Designing a minibinder against the LemA protein

The target is the LemA protein from Asanoa ferruginea.

Target sequence: MLALLGTVVGASVTLFADRVRARRDQNLRRHETLRNAYGTYLGALHTTSEELRAVSLGEHAADVSRQSAARTAFRSAKLNIHREQLVLLAPERAVLAGDEAFRTLRELRDVVAEGGDLQSVEYQQVLDRYQAALGTLRDVMRADLGSPALGHGVTF

Starting binder: SIDDLSEEEKIEAYQEFLNLLLRASEGEASEEEQEALKAAKFDVDEDSDIRAAFRKYVEYVRARQ

Here is the predicted structure of the unmutated complex.
């Protein structure tokens, strides 16, 4: 479709101006969509990590096994769906960083399911890797959105 | 098979499928949409292969044309 919209390198007086305006509008919509997808994915990661932490502290219904609670905590924020949306929208660097954050958090789920908590060496090691992956992801997302200009967008 | 779709059509259809999954997870999918998801045998397990489910969904929709 872009090829069809872009083929009119105008003989017409208005076609060039229309093409420039349409391209600018398309870029603004893409940037907004990407920003929203990034924020949504980061929010889902945060929610998932907080729910896994709660399970590690025993904060789940007594009639729900720790294994089931950990699986539910990982699933509840729809992290896998949001990751697929990232694949469709983001450059490779962001997708790869997002995958690493996903995988380390999934590993944390498995550690929690097996009884791990903040006192466990394995839990601490996986959490450290997740935090590093999250930091890398935020840096990549900030760079992709083109925002070295203002550090005040640090909510990612 | 999704082989009949152009790359652009696959991307658009996949985005629509992901949005359908999100709406369904919030109880906002229509009865027809829920039937299509059930027919595609989609499992919402966190380890689910969403792309495989998408392929089954496309096969279901094509079979009904």
């Amino acid at each position: 479709m872009l090829a069809l919209l872009g083929t009119v390198v105008g003989a017409s007086v208005t076609l060039f101006a229309d093409r420039v305006r349409a391209r600018r509008d398309q870029n603004l919509r893409r940037h907004e969509t990407l920003r929203n997808a990034y924020g949504t994915y980061l929010g889902a990661l945060h929610t998932t990590s907080e729910e896994l932490r709660a399970v590690s502290l025993g904060e789940h219904a007594a009639d729900v096994s720790r294994q089931s609670a950990a699986r539910t905590a990982f699933r509840s924020a729809k992290l896998n769906i949001h990751r697929e949306q990232l694949v469709l929208l983001a450059p490779e660097r962001a997708v790869l960083a997002g995958d690493e954050a996903f995988r380390t958090l999934r590993e944390l789920r498995d550690v929690v399911a097996e009884g791990g908590d903040l006192q466990s060496v394995e839990y601490q090691q996986v959490l450290d890797r997740y935090q590093a992956a999250l930091g890398t992801l935020r840096d990549v997302m900030r760079a992709d959105l083109g925002s070295p200009a203002l550090g005040h967008g640090v909510t990612f | 098979s999704i082989d009949d779709l152009s790359e652009e059509e696959k991307i658009e259809a996949y985005q629509e499928f992901l949005n359908l999954l999100l709406r369904a997870s919030e109880g906002e999918a229509s009865e027809e949409e829920q039937e299509a998801l059930k027919a595609a045998k989609f499992d919402v397990d966190e380890d689910s292969d969403i792309r495989a489910a998408f392929r089954k969904y496309v096969e279901y929709v094509r079979a009904r044309q």

All structures and changes in binding described here come from prediction, not measurement.

Candidate 1. Computed assessment of S25E/I50L places it level with the starting binder, our first template. On the binder's first helix, E25 rests against target K78 as serine did, without forming the salt bridge their charges might suggest. On the third helix, L50 meets the same target residues as isoleucine: N80, I81 and E84. The pose shifts, and neither replacement is kept.

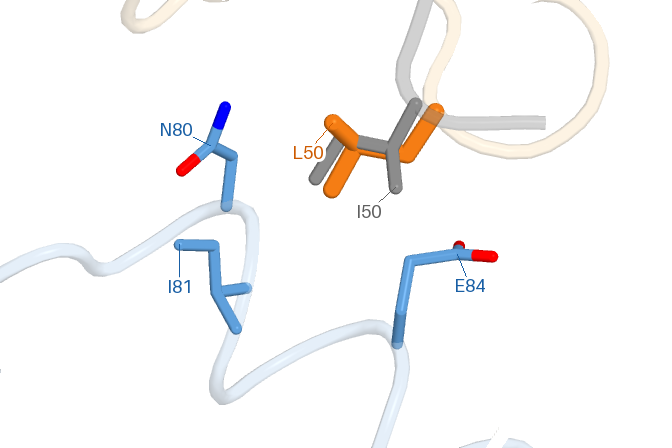
I50L beside target N80, I81 and E84, with the old binder overlaid on the new pose, the old side chain gray, the new one orange and target residues blue. These views use one predicted model apiece and draw its polar contacts as dashes; a bond that most other predictions lack is treated as absent in the text.

Candidate 2. With E8I/Y14F, affinity will probably decrease. Position 8 has no lasting target contact either way. F14, on the first helix, still lies against target E84 and L88 but lacks the hydroxyl that hydrogen-bonded to E84, a plausible cost. Binder D47 also loses its salt bridge to target R106. The template stands.

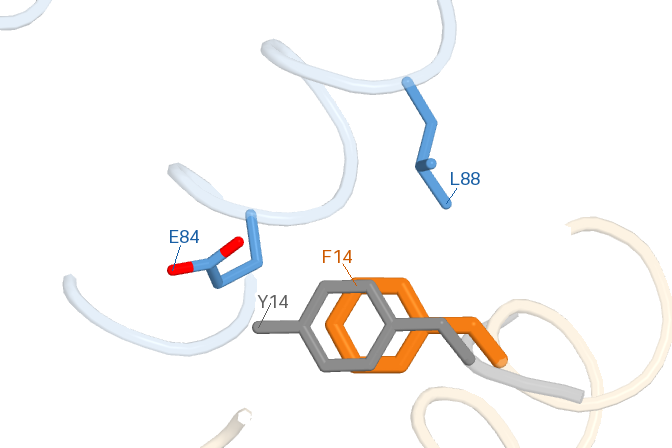
Y14F with target E84 and L88.

Candidate 3. With V44G/I50L, the binder is predicted to grip the target better. Loop position 44 only grazes target R75 before and after, while L50 contacts target N80 and I81 but leaves E84. Binder E46 gains a backbone hydrogen bond to target N80. Since I50L brought no gain alongside S25E, glycine's flexibility may be helping the loop settle, though neither replacement is tested alone. Both enter the template.

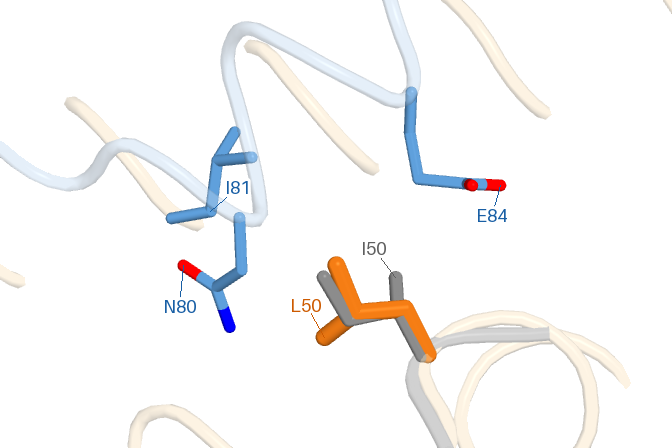
I50L with target N80, I81 and E84, the old binder overlaid on the new pose.

Candidate 4. The S25T/R51K variant's affinity is estimated to be lower than the template's. T25 still touches target K78, and K51, on the third helix, retains the salt bridge to target E84. Yet the pose moves, breaking binder D45's salt bridge to target R71 and binder E46's backbone bond to target N80. Even conservative replacements can apparently unsettle contacts elsewhere. Both are dropped.

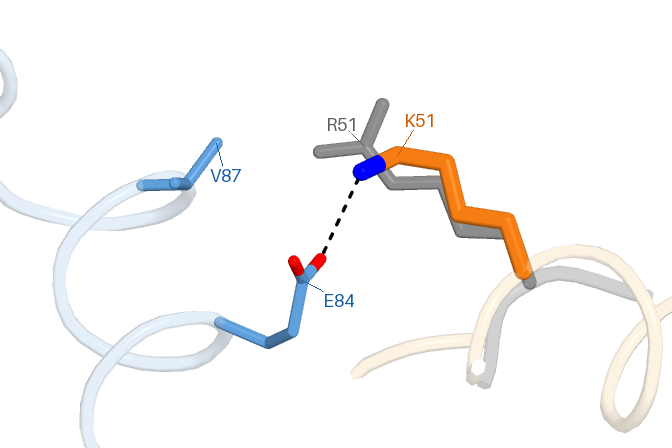
R51K with target E84 and V87.

Candidate 5. Modelling places F42Y/S48L above the template. Both positions are in the binder's loop and previously had no stable contact; Y42 now brushes target I81, while L48 still has none. The clearer changes are indirect: binder D47 forms a salt bridge with target R109, and binder E32 and V61 reach target V8 and V9, respectively. A reshaped loop could be responsible. Both replacements are carried forward.

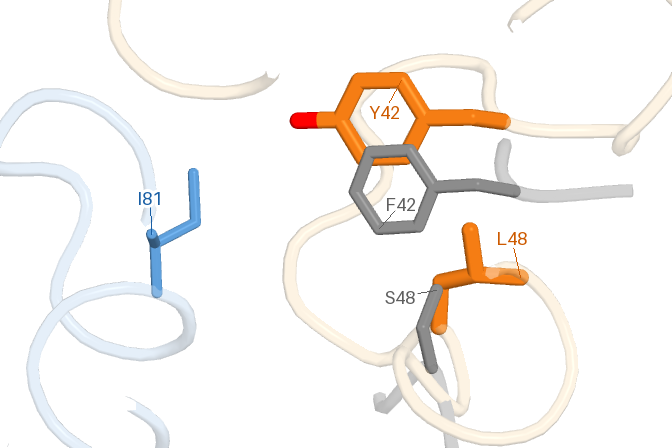
F42Y and S48L with target I81.

Candidate 6. Y42A/L50Y will probably reduce affinity sharply. A42 gives up the light touch on target I81. Y50 meets target N80, I81 and E84, as the template's leucine now does, but its larger ring may crowd them. The binder shifts, its L21 leaves target I81, and its E16 loses a salt bridge to target R19. The template is unchanged.

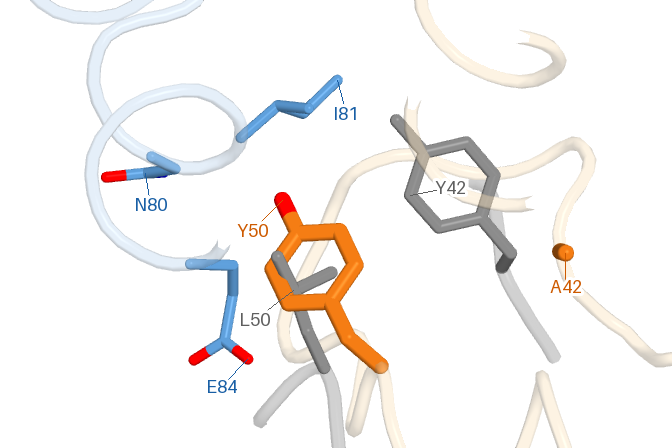
L50Y and Y42A with target N80, I81 and E84.

Candidate 7. With E16D/D47W, the binder is expected to grip far less well. The shorter D16, on the first helix, no longer reaches target R19. In the loop, W47 leans on target R106 but cannot reproduce aspartate's salt bridge to target R109. Binder D45 also parts from target R71 as the pose changes. Losing these charge pairs likely outweighs the ring's packing, and neither replacement is retained.

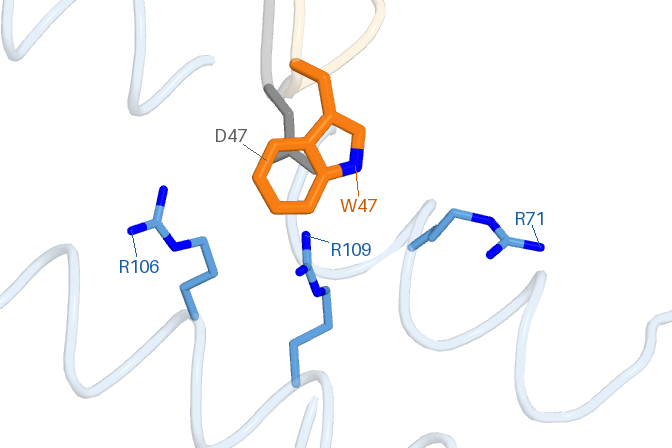
D47W with target R71, R106 and R109.

Candidate 8. Estimated affinity for E31Y/E46D is far below the template's. Position 31, on the second helix, stays clear of the target. In the loop, E46 formed salt bridges with target R71, R75 and R109, packed against F74 and R75, and made the backbone bond to N80. D46 keeps R71, R109 and F74 but loses R75 and N80 in an altered pose. Aspartate has the same charge with one less methylene, so reach seems to matter. The template stays.

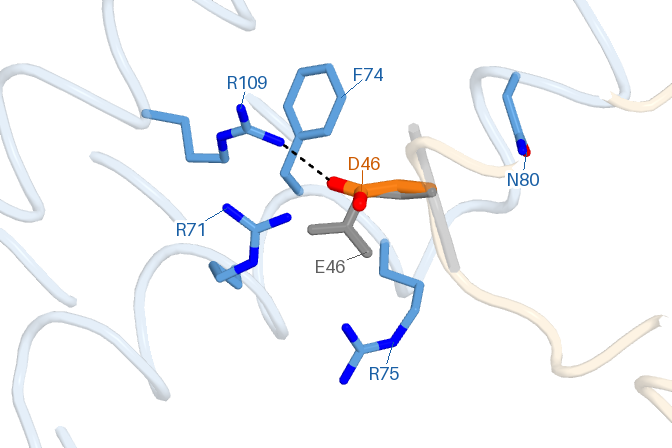
E46D with target R71, F74, R75, N80 and R109.

Candidate 9. The prediction for E12D/R51F falls below the template. Each replacement removes a salt bridge: the shorter D12, on the first helix, lets go of target R19, and the uncharged F51 leaves target E84. Neither finds a new partner, and binder E16 also loses target R19 as the binder moves. Either replacement could account for the decline, and both are discarded.

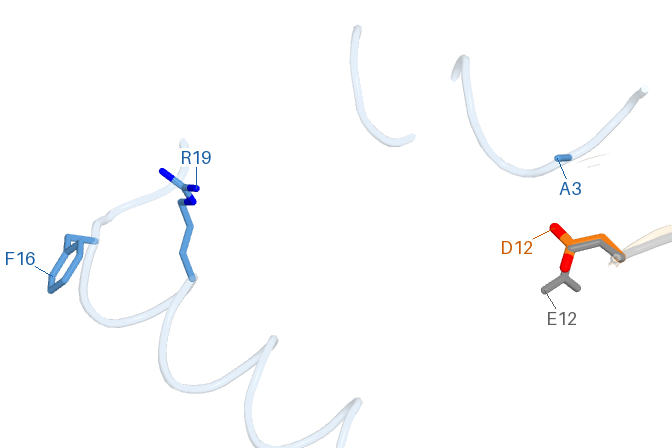
E12D with target A3, F16 and R19.

Candidate 10. With Q15E/R51K, affinity will probably drop steeply. On the first helix, Q15 lay against target L88, which E15 only skims. K51 keeps the salt bridge to target E84 and adds contact with target F156, but the pose shifts and binder contacts with target V8, V9 and R19 are lost. As in candidate 4, lysine accompanies a decline, hinting that arginine's broad guanidinium group positions the binder better. The template holds.

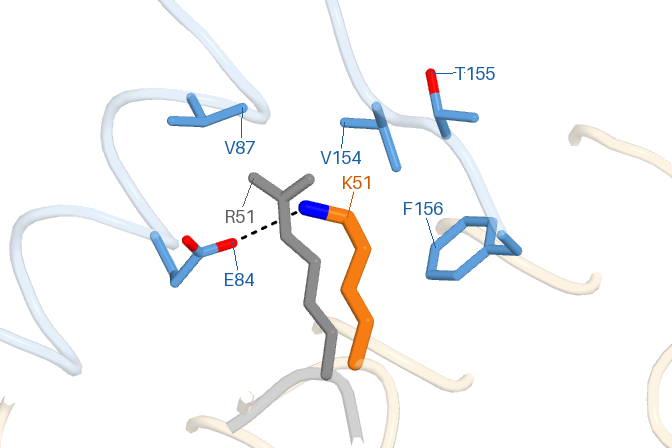
R51K with target E84, V87, V154, T155 and F156.

Candidate 11. With E12V/L50H, the modelled grip is much weaker. V12 trades the salt bridge to target R19 for packing against target V20, R23 and R24. The more polar H50 keeps target N80 but loses I81 and E84. The repositioned binder gains contacts with target M1, while its Y14 stops packing against target E84. New peripheral contacts apparently cannot make up for a disturbed center. Neither replacement is adopted.

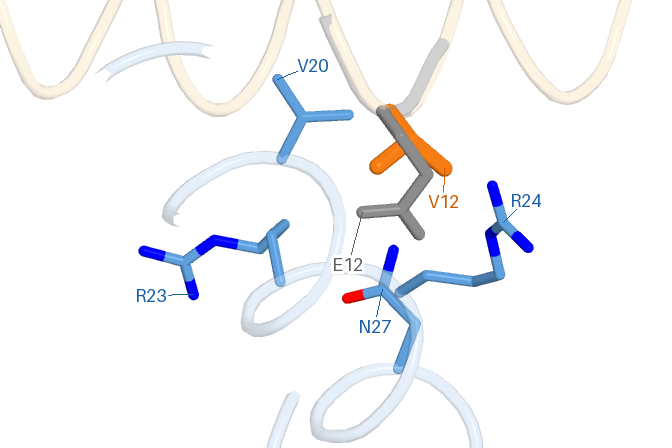
E12V with target V20, R23, R24 and N27, the old binder overlaid on the new pose.

Candidate 12. The E12A/Y14R variant's affinity is estimated to be far lower than the template's. A12 exchanges the salt bridge to target R19 for contact with target F16. R14 still touches target L88 and makes a salt bridge to E84, in place of tyrosine's hydrogen bond and packing there. However, binder R51 now sits near target R83, where like charges may repel, and binder N19 loses its hydrogen bond to target Q85. The template remains.

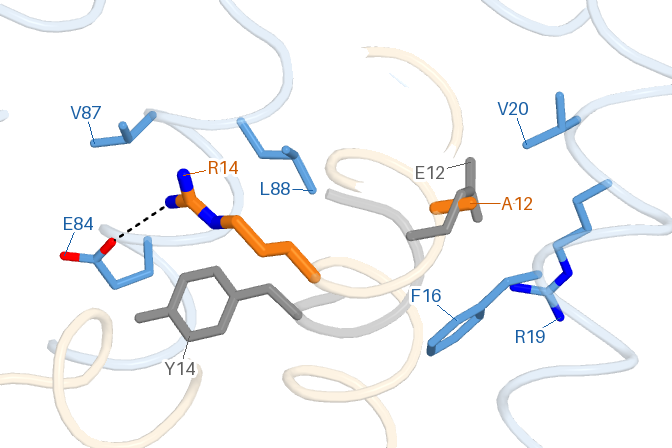
Y14R and E12A with target F16, R19, V20, E84, V87 and L88.

Candidate 13. Computation puts S6G/E46R far below the template. Loop position 6 makes no persistent contact in either form. R46 merely brushes target R75, forfeiting glutamate's salt bridges, its packing against target F74 and the backbone bond to target N80, and the pose changes. A positive side chain facing the target's arginine cluster is the likely cause. Both replacements are set aside.

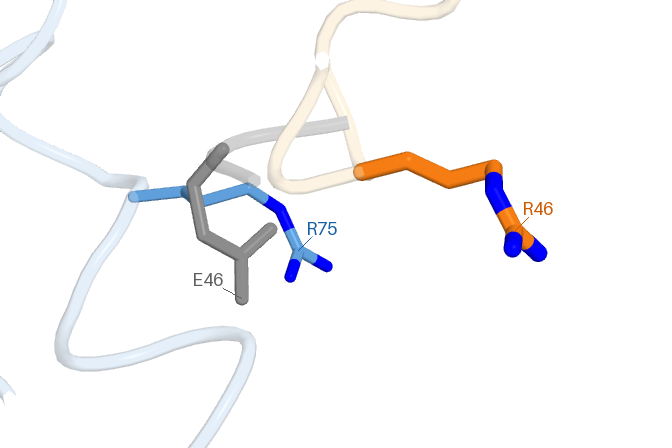
E46R with target R75, the old binder overlaid on the new pose.

Candidate 14. With Q34E/K56R, affinity will probably increase. These positions, on the second and third helices, have no steady hold on the target before or after. Binder E32 and R64 even lose contact with target V8 and L5, respectively, so the contacts do not explain the gain. Both replacements join the template.

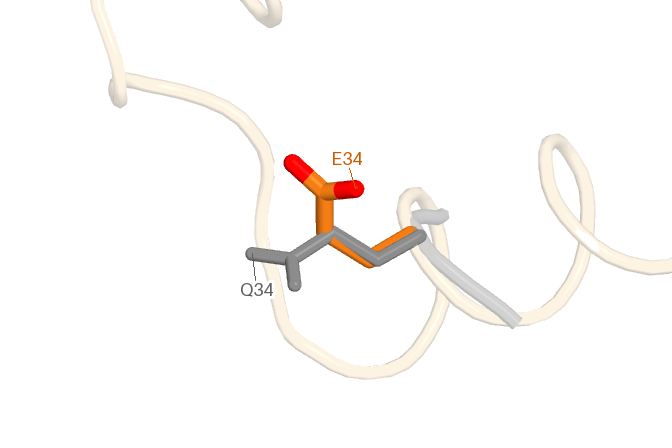
Q34E, with no target residue close enough to be drawn.

Candidate 15. With E26K/A53I, the binder is predicted to grip less well. Neither position 26 on the first helix nor 53 on the third engages the target, with either side chain. The pose shifts, but no particular contact accounts for the decline. The template is retained.

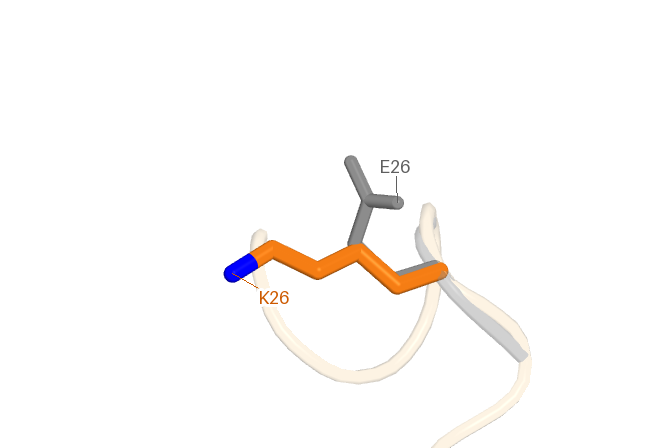
E26K, with the old binder overlaid on the new pose and no target residue near enough to draw.

Candidate 16. Estimated affinity for E12A/Q15E is close to the template's. E12 no longer has a stable target contact in this template, nor does A12, and E15 rests against target L88 as glutamine did, despite a shifted pose. This tolerance points toward R51K and Y14R as the costly replacements in candidates 10 and 12, although the template has since changed. Neither replacement is kept.

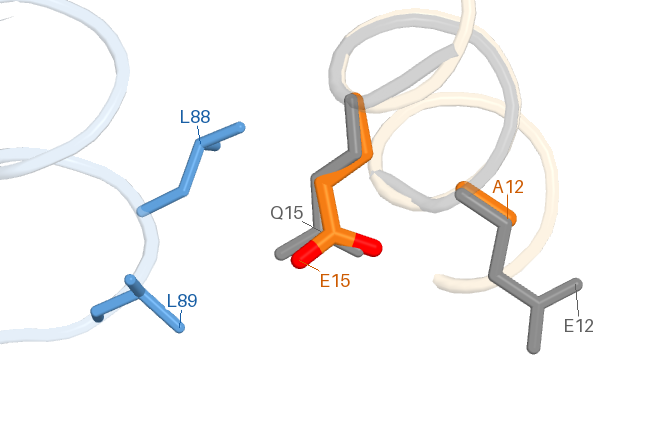
Q15E and E12A with target L88 and L89.

The best design overall is candidate 14, carrying Q34E/F42Y/V44G/S48L/I50L/K56R. It is predicted to bind far better than the starting binder, with a confidently modelled interface.

Final binder: SIDDLSEEEKIEAYQEFLNLLLRASEGEASEEEEEALKAAKYDGDEDLDLRAAFRRYVEYVRARQ

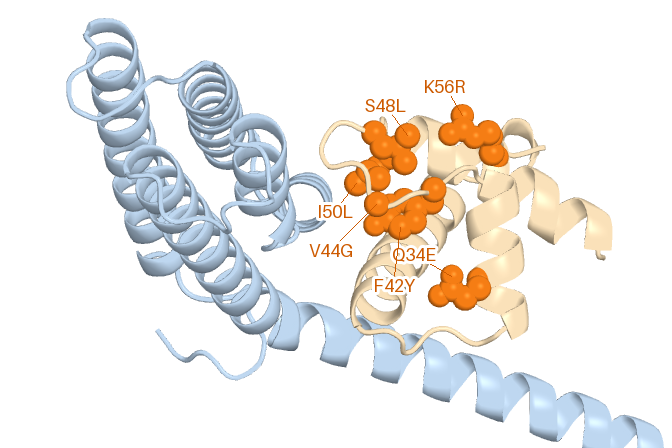
The final complex, with the target pale blue, the binder pale orange and side chains that differ from the start as orange spheres.

The predictions favor an acidic binder loop facing target R71, R75 and R109. Position 46 suits glutamate, long enough to reach all of these arginines, and aspartate at 47 pairs with R71 and R109. Along the neighboring target helix, binder L18, L21, L22 and L50 give I81 a hydrophobic cover, with leucine or isoleucine fitting at 50. Target E84 is best served by binder Y14's hydroxyl and R51's guanidinium. Binder N19 hydrogen-bonds to target Q85, while binder Q15 and S25 rest against target L88 and K78, respectively, and appear more tolerant.

Although every replacement was tested in a pair, the predictions argue against shortening or reversing the acid at 46, putting tryptophan at 47 or an aromatic ring at 50, and replacing Y14 or R51. They favor preserving this central patch over pursuing contacts near the target's N-terminus, and the gains came from changes in and around the binder's loop and away from the interface.